# Fitting an antibody to a bacterial MpsC domain

A lysine projects from a helix of the target, a bacterial Na+-translocating membrane potential-generating system MpsC domain-containing protein. Its charged tip meets two aspartates of the starting antibody Fv, while a largely nonpolar patch nearby meets the heavy chain. All structures and effects on binding described here are computed, and none has been tested by experiment.

Target sequence: MTKGQIEAKISEAVSKFEIEYMGRGPKQIKTIITEDIIVVRLIGFLSPTEKKLAQTKEGIELIKKVRATLFENAKDDLANLIKQVIDVDIAGIYSDVNTVNGEKVIVITLNENLEKKLSQ

Starting Fv: VH: QVQLVQSGAEVKKPGASVKVSCKASGYIGIRAFIHWVRQAPGQGLEWMGYIVLRTSITKYNEKFKGKATMTSDTSASTAYMELSSLRSDDTAVYYCARTDSEEGLGMAYWGQGTTVTVSS VL: DIVMTQSPSTLSASVGDRVTITCKASQSIGDFLAWYQQKPGKAPKLLISDATTLQSGVPSRFSGSGSGTEFTLTISSLQPDDFATYFCQQYYSLPYTFGQGTKLEIK

Here is the predicted structure of the unmutated complex.
């Protein structure tokens, strides 16, 4: 499979994860493999209720706490979904949400250079 | 369709405790907020707190800290509220209520209420 | 705590009347306000969220207006099913608080 084909499969896996474990999929998802890192950007993932909560400091804190807790509880399941797509070990998984623009970033660090592996 | 079904009426003596259950049927969303609201006889409504079912994140009205303990059992889609050291002025109808994650922050779904009577 | 004060406490009206219930917040709450209807022995029912947004399945004769500290629930042509107690509720800051209620009675 090409790098672009694997990026598309990672996007599918992350979108499935977001629907099943986080409750709502993004409007748009983009995946980039660079060196030993996978970066996934999720756009338009906040619900209407979360957009309302984000209008207050307390609501922002609540959104971040709830989503961080859910992500940590499901992190191993995400790793397993990604491992079905890639042939390298995962070193770490990180995420953060931006409540202002409704964006989420997931960063997956790898034990080897996947980009190089795919170019061969 | 969401329904919230609460446990039945309770009659207790002062000093006892009671645990009220609130079972959700249908899809309740991964980030569901279950609120608890009390109504003393002939009185208005009073917000006691909420719990986020899948995370056990809680917020209490300070008035009820130490009196009320909110818990959840995600596998049973059930929220609980325990009232301790009951007094006669704890006599009330206790409601659970849920927000709709797609329709705003109003409590769109309510349980039928649980009457707790504390008499000496 | 944000105090929500409703007026009037009791309102007598006839079928077909236009009725107005007022809710005043002790500080600005933006549009973070809901209106509920409650009939005796029943749970409250959400009518309006975010001050003005009519809840799905609620008759269009109900409307909400206001922002900041003063809010109004209006029933444009009262029906027999509308005789109940009405509560406003703020969800701007914790603890969330309700108004004391307005009982709407048959004249």
């Amino acid at each position: 499979m090409t790098k672009g084909q694997i990026e598309a499969k990672i996007s599918e896996a992350v979108s499935k994860f977001e629907i099943e474990y986080m409750g709502r999929g993004p409007k748009q998802i983009k995946t980039i493999i660079t060196e030993d890192i996978i970066v996934v950007r999720l756009i338009g993932f906040l619900s209407p209720t979360e957009k309302k909560l984000a209008q207050t400091k307390e609501g922002i804190e609540l959104i971040k706490k709830v989503r961080a807790t859910l992500f940590e509880n499901a992190k191993d399941d995400l790793a397993n979904l990604i491992k079905q797509v890639i042939d390298v070990d995962i070193a770490g998984i990180y995420s953060d949400v931006n409540t202002v623009n409704g964006e989420k970033v997931i960063v997956i660090t790898l034990n080897e250079n996947l980009e190089k592996k795919l170019s061969q | 369709q969401v329904q919230l079904v609460q446990s039945g009426a309770e009659v207790k003596k002062p000093g006892a405790s009671v645990k009220v259950s609130c079972k959700a049927s249908g899809y309740i969303g991964i980030r569901a907020f279950i609120h608890w609201v009390r109504q003393a006889p002939g009185q208005g409504l009073e917000w006691m707190g909420y719990i986020v079912l899948r995370t056990s994140i809680t917020k209490y009205n300070e008035k009820f800290k130490g009196k009320a303990t909110m818990t959840s059992d995600t596998s049973a889609s059930t929220a609980y509220m325990e009232l301790s050291s009951l007094r006669s002025d704890d006599t009330a109808v206790y409601y659970c209520a849920r927000t709709d994650s797609e329709e705003g922050l109003g409590m769109a779904y309510w349980g039928q209420g649980t009457t707790v009577t504390v008499s000496s | 705590d944000i105090v929500m004060t409703q007026s009037p406490s009791t309102l007598s009206a006839s079928v077909g009347d236009r009725v107005t219930i007022t809710c005043k917040a002790s500080q600005s709450i933006g549009d973070f306000l809901a209106w509920y209807q409650q009939k005796p022995g029943k749970a409250p029912k959400l009518l309006i969220s975010d001050a003005t947004t009519l809840q799905s399945g609620v008759p269009s004769r109900f409307s909400g207006s206001g922002s900041g500290t003063e809010f109004t629930l209006t029933i444009s042509s009262l029906q027999p099913d509308d005789f109940a107690t009405y509560f406003c509720q703020q969800y701007y800051s914790l603890p969330y608080t309700f108004g004391q209620g307005t009982k709407l009675e048959i004249k």

The prefixes H: and L: mark the antibody's heavy and light chains, and unprefixed residues, such as that lysine, K52, belong to the target. Numbering is sequential along each chain. Each mutant is made from, and compared with, the best design so far, called the working design.

## Mutant 1

H:S101->G with L:D50->R is predicted to impair binding severely. In the starting design, the backbone of H:S101 in CDR-H3 hydrogen-bonds to S47 and T49, and L:D50 in CDR-L2 forms a salt bridge with K52. The mutant cannot be placed reliably on the target. Glycine may loosen its loop and arginine may repel the lysine, but the two effects cannot be separated.

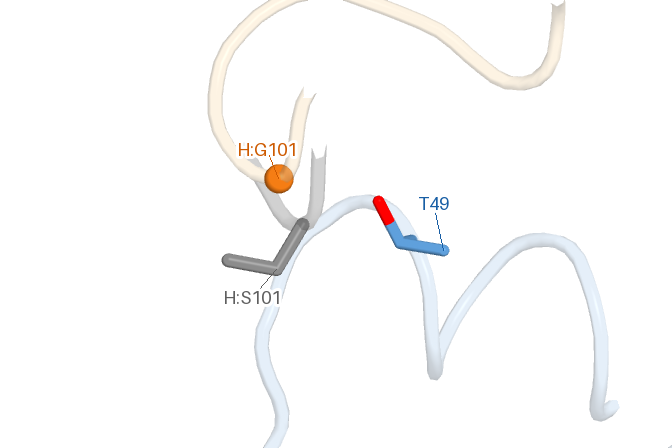
H:S101->G near T49, overlaid on the working design's pose, with the old side chain gray, the new residue orange and the target blue. Dashes in these pictures mark polar contacts in a single prediction; the text counts only contacts that most of the models share.

## Mutant 2

H:G104->M with L:F32->I is predicted to be very harmful. H:G104 only grazes T49, whereas L:F32 in CDR-L1 lies against K52, Q55 and T56. No dependable complex emerges after the change. Methionine may crowd the heavy-chain loop, or isoleucine may be a poor substitute for a flat ring.

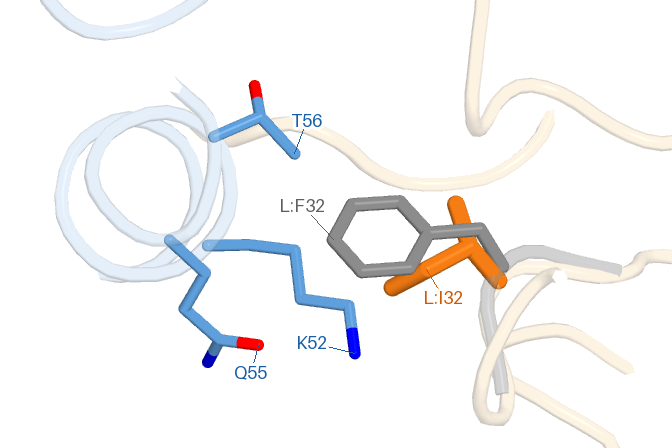
L:F32->I beside K52, Q55 and T56, overlaid on the working design's pose.

## Mutant 3

On its own, H:I57->D is predicted to impair binding greatly. This CDR-H2 isoleucine rests on K65 and V66, and with aspartate the binding geometry becomes uncertain. A nearby lysine might seem to invite an acid, but the position probably needs a nonpolar partner for the valine and the lysine's hydrocarbon stem.

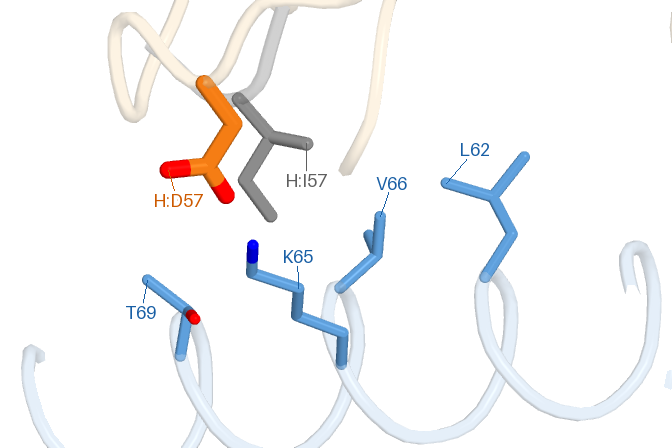
H:I57->D among L62, K65, V66 and T69, overlaid on the working design's pose.

## Mutant 4

L:D50->T is predicted to be highly harmful. The aspartate both touches K52 and pairs with its charge, and without it the model finds no convincing fit. Threonine is similar in size but neutral, which suggests that losing the salt bridge is costly even without the repulsion possible in mutant 1.

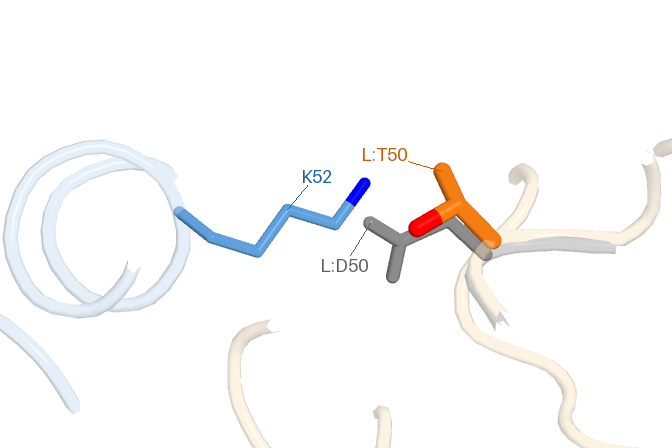
L:D50->T next to K52, overlaid on the working design's pose.

## Mutant 5

Together, H:L105->Y and L:Y92->L are predicted to impair binding sharply. H:L105 nestles against T49, K52 and L53, while L:Y92 in CDR-L3 covers T56. The new contacts are too uncertain to read. Tyrosine may be too bulky for the first site, or leucine too short for the second.

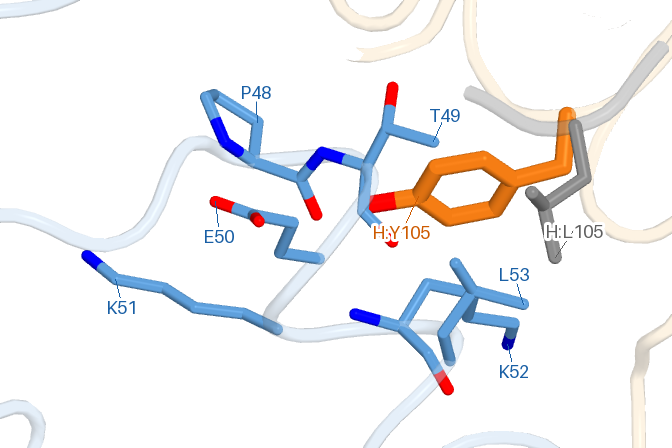
H:L105->Y beside target residues P48 through L53, overlaid on the working design's pose.

## Mutant 6

The mutation H:D100->Y is predicted to be very harmful. H:D100 hydrogen-bonds to T49 through its backbone, which tyrosine could in principle also do, yet the mutant has no well-defined position on the target. The effect may be indirect, with the large ring reshaping CDR-H3. The starting Fv remains the working design.

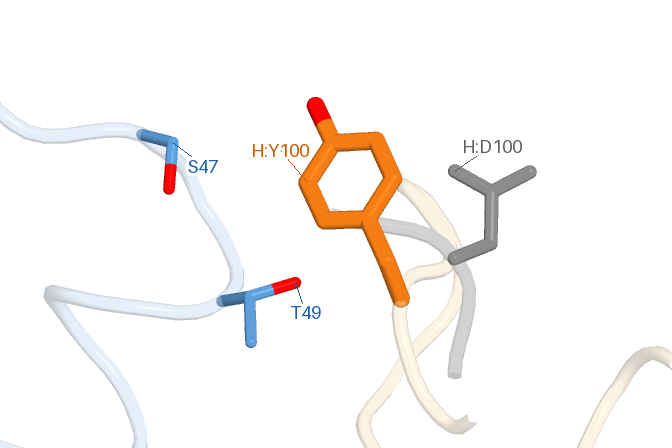
H:D100->Y near S47 and T49, overlaid on the working design's pose.

## Mutant 7

H:R31->L is predicted to improve binding greatly. The CDR-H1 arginine forms a salt bridge with E50, hydrogen-bonds to the M22 backbone and leans on V66 and L70, but it also lies close to the positive R67. Leucine gives up the polar bonds and packs against E50 and V66.

Its neighbors adjust: H:I30 trades contact with Y21 for R67, while H:Y27 and H:R54 gain hydrogen bonds to the backbones of G23 and Y21, respectively. Removing a repelled charge from a partly nonpolar site apparently outweighs a lost salt bridge. This mutant becomes the working design.

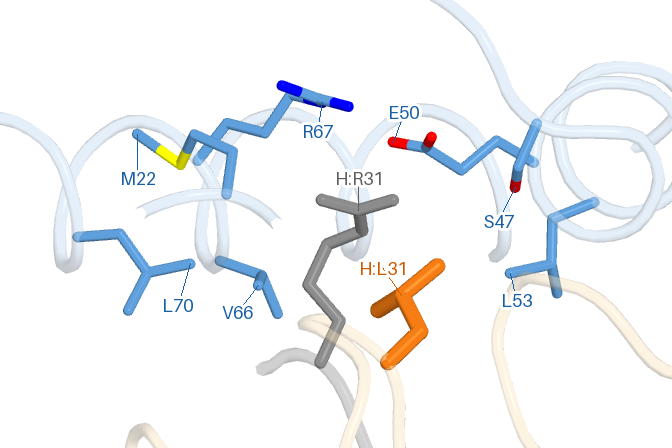
H:R31->L among M22, E50, V66, R67 and L70.

## Mutant 8

Combining L:D31->F with L:S93->H is predicted to be harmful. L:H93 gains a hydrogen bond to E58, which serine hardly reaches. However, L:F31 forfeits a salt bridge with K52 and merely brushes Q55, and L:F32 also loses contact with K52. The losses around the lysine plausibly exceed the gain, and neither mutation is kept.

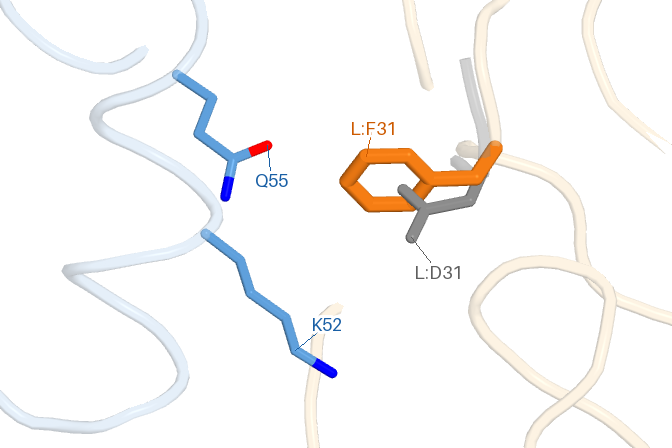
L:D31->F beside K52 and Q55.

## Mutant 9

H:D100->L with L:Y92->N is predicted to impair binding. H:L100 preserves the backbone bond to T49, but the smaller L:N92 only skims T56 and E58, and H:Y27 loses its bond to G23. Reduced packing on T56 is a reasonable explanation, though the leucine may contribute too.

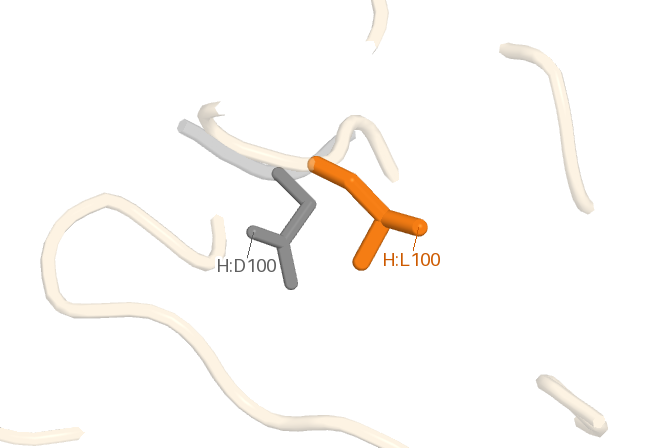
H:D100->L, with no target residue near enough to show.

## Mutant 10

H:Y27->N with H:V52->L is predicted to be helpful. Asparagine surrenders the bond to G23 and makes no lasting target contact. In CDR-H2, H:L52 meets L62 where valine met V66, and H:L31 gains contact with L53. Better nonpolar packing may explain the gain, although neither mutation is tested alone. Both enter the working design.

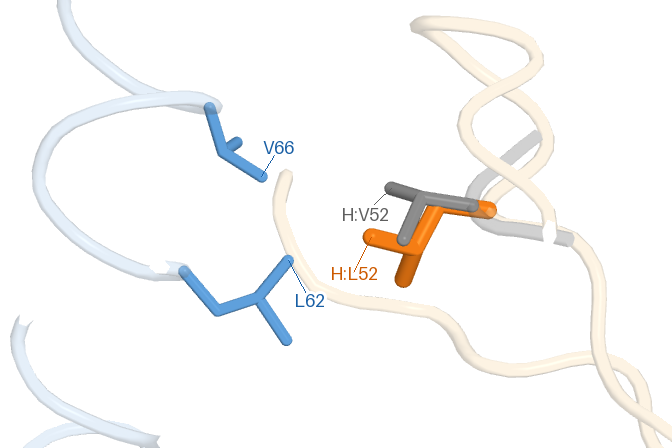
H:V52->L beside L62 and V66.

## Mutant 11

The pair H:I30->V and H:S101->R is predicted to be harmful. Valine retains the contacts with M22, R67 and L70, and arginine keeps the backbone bonds to T49 while adding a hydrogen bond to the G23 backbone. H:L31 loses contact with L53, but otherwise the contacts offer little explanation. The pair is set aside.

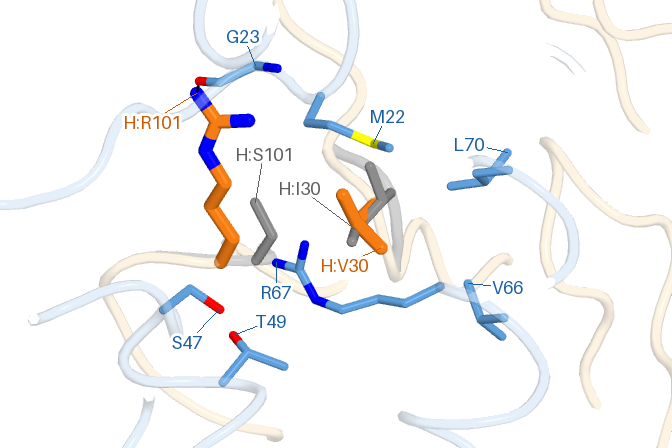
H:I30->V and H:S101->R with M22, G23, T49, R67 and L70.

## Mutant 12

H:S101->D is predicted to improve binding. In the working design the serine's backbone bonds only to T49, whereas the aspartate's also reaches S47. Elsewhere, H:L31 gains packing against T49, and H:I57 against L62. Since the hydrogen bonds come from the main chain, aspartate may act by favoring a loop shape that seats the antibody more closely. It is carried forward.

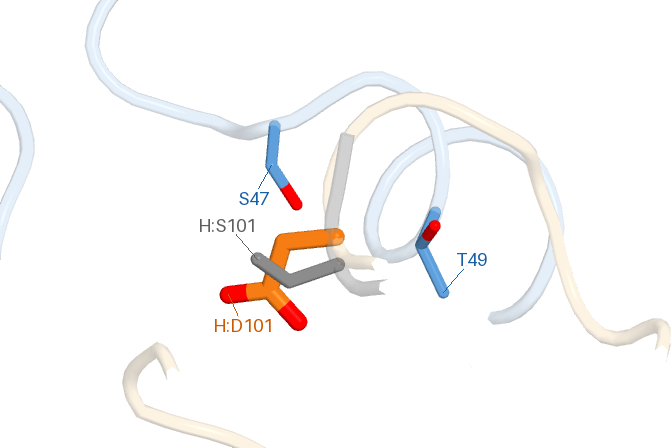
H:S101->D beside S47 and T49.

## Mutant 13

The substitution H:D101->T is predicted to impair binding. Threonine holds the backbone bonds to T49 but loses the one to S47, along with the contacts just gained by H:L31 and H:I57. This reversal supports the idea that aspartate influences the fit beyond its own loop, and H:D101 stays.

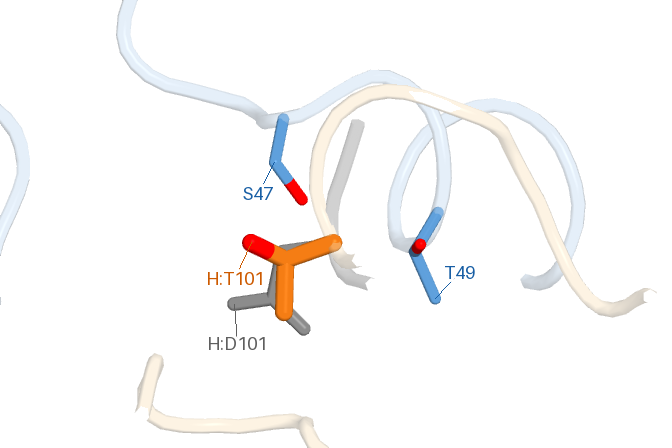
H:D101->T beside S47 and T49.

## Mutant 14

Making both H:G104->N and H:L105->Q is predicted to be harmful. The glycine's backbone now bonds to T49, whereas asparagine has no stable contact. Glutamine retains only L53 of the leucine's three partners. Contacts of H:T55 with V66, H:I57 with L62 and H:D101 with S47 also disappear. The loop may need glycine's flexibility, leucine's nonpolar surface, or both.

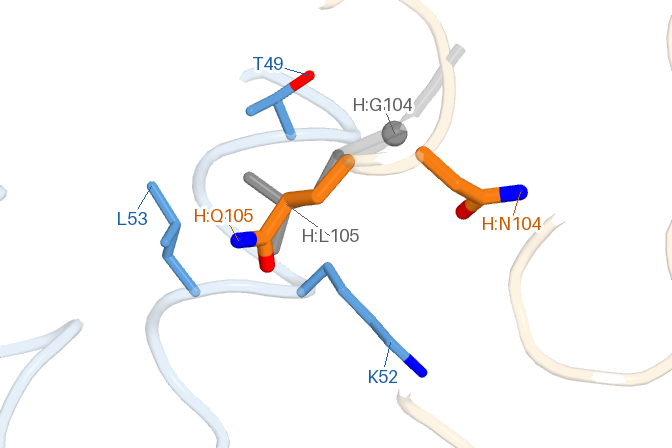
H:G104->N and H:L105->Q near T49, K52 and L53.

## Mutant 15

L:L94->Y is predicted to be harmless, leaving binding about the same. The leucine has no persistent contact in the working design, while tyrosine reaches E58. Meanwhile H:I57 loses contact with L62, so gain and loss may cancel. Leucine is retained.

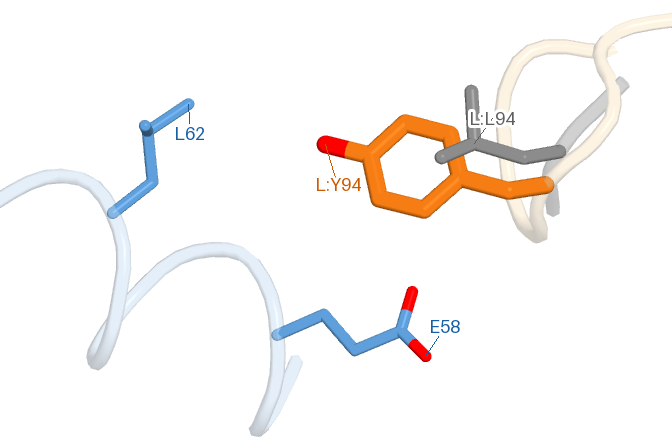
L:L94->Y near E58 and L62.

## Mutant 16

H:R54->M with L:F32->E is predicted to impair binding severely. Methionine cannot reproduce the arginine's hydrogen bond to the Y21 backbone and scarcely reaches L70. Glutamate still touches K52 but abandons Q55 and T56, without forming a salt bridge. H:L31 also loses T49 and L53, and H:I57 loses L62. Either mutation could underlie this widespread loosening.

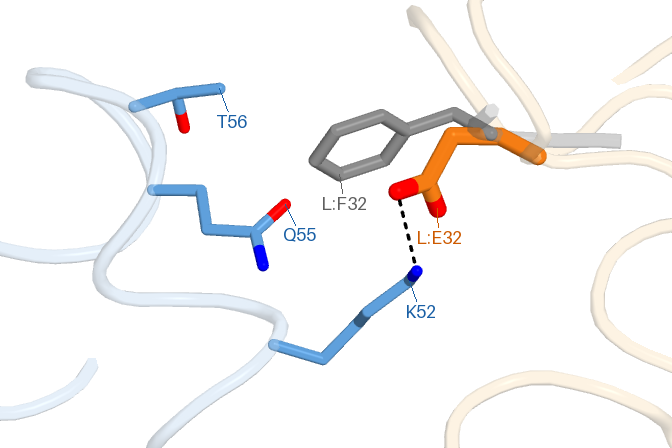
L:F32->E beside K52, Q55 and T56.

## Mutant 17

H:F33->Y is predicted to leave binding essentially unchanged. The CDR-H1 phenylalanine sits against L53 and L62, which tyrosine touches only lightly. The added hydroxyl seems to be tolerated but offers nothing to two leucines, and phenylalanine stays.

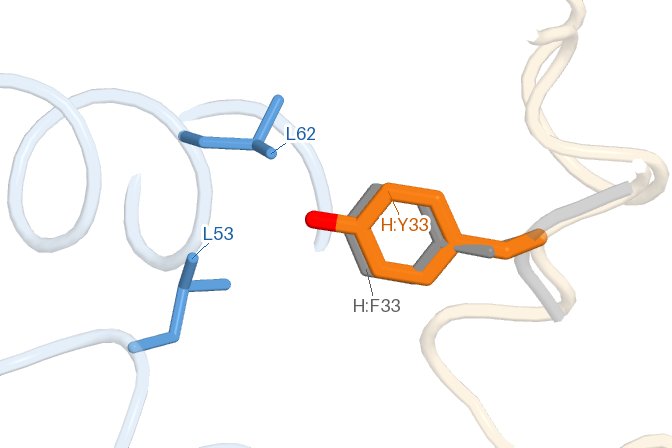
H:F33->Y beside L53 and L62.

## What this target wants from a binder

The best design is mutant 12, which carries H:Y27->N, H:R31->L, H:V52->L and H:S101->D. It is predicted to bind far better than the start, and its interface is modeled with confidence.

Final Fv: VH: QVQLVQSGAEVKKPGASVKVSCKASGNIGILAFIHWVRQAPGQGLEWMGYILLRTSITKYNEKFKGKATMTSDTSASTAYMELSSLRSDDTAVYYCARTDDEEGLGMAYWGQGTTVTVSS VL: DIVMTQSPSTLSASVGDRVTITCKASQSIGDFLAWYQQKPGKAPKLLISDATTLQSGVPSRFSGSGSGTEFTLTISSLQPDDFATYFCQQYYSLPYTFGQGTKLEIK

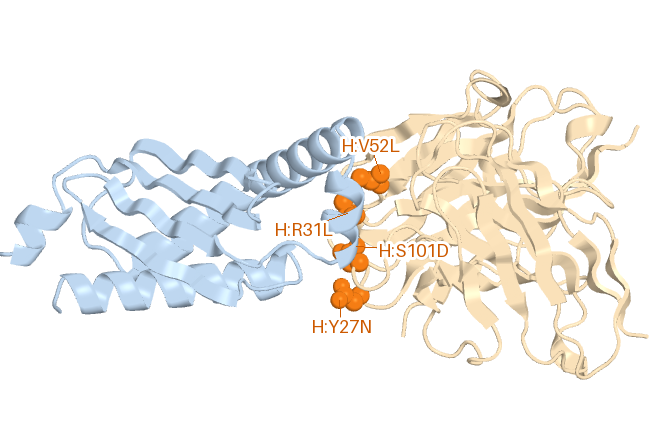
The final complex, with the target pale blue, the antibody pale orange and side chains that differ from the start as orange spheres.

The predictions favor nonpolar side chains over the helical patch of L53, L62, V66 and L70. H:I30, H:L31, H:F33, H:L52 and H:I57 supply them, with H:T55 alongside and H:R54 bonding to the Y21 backbone.

In CDR-H3, they favor a backbone presented to S47 and T49, with aspartates at H:100 and H:101 and glycine at H:104. The acidic H:E102 pairs with R24, and H:L105 provides nonpolar packing. Around K52, they favor acids at L:31 and L:50, with aromatic rings at L:32 and L:92 covering the lysine and the surface beside it.

The models argue against arginine at H:31 near R67, an acid at H:57, a bulky ring at H:100 and the removal of K52's acidic partners. An extra hydrogen bond or salt bridge appears worthwhile only when the surrounding packing and charges also suit it.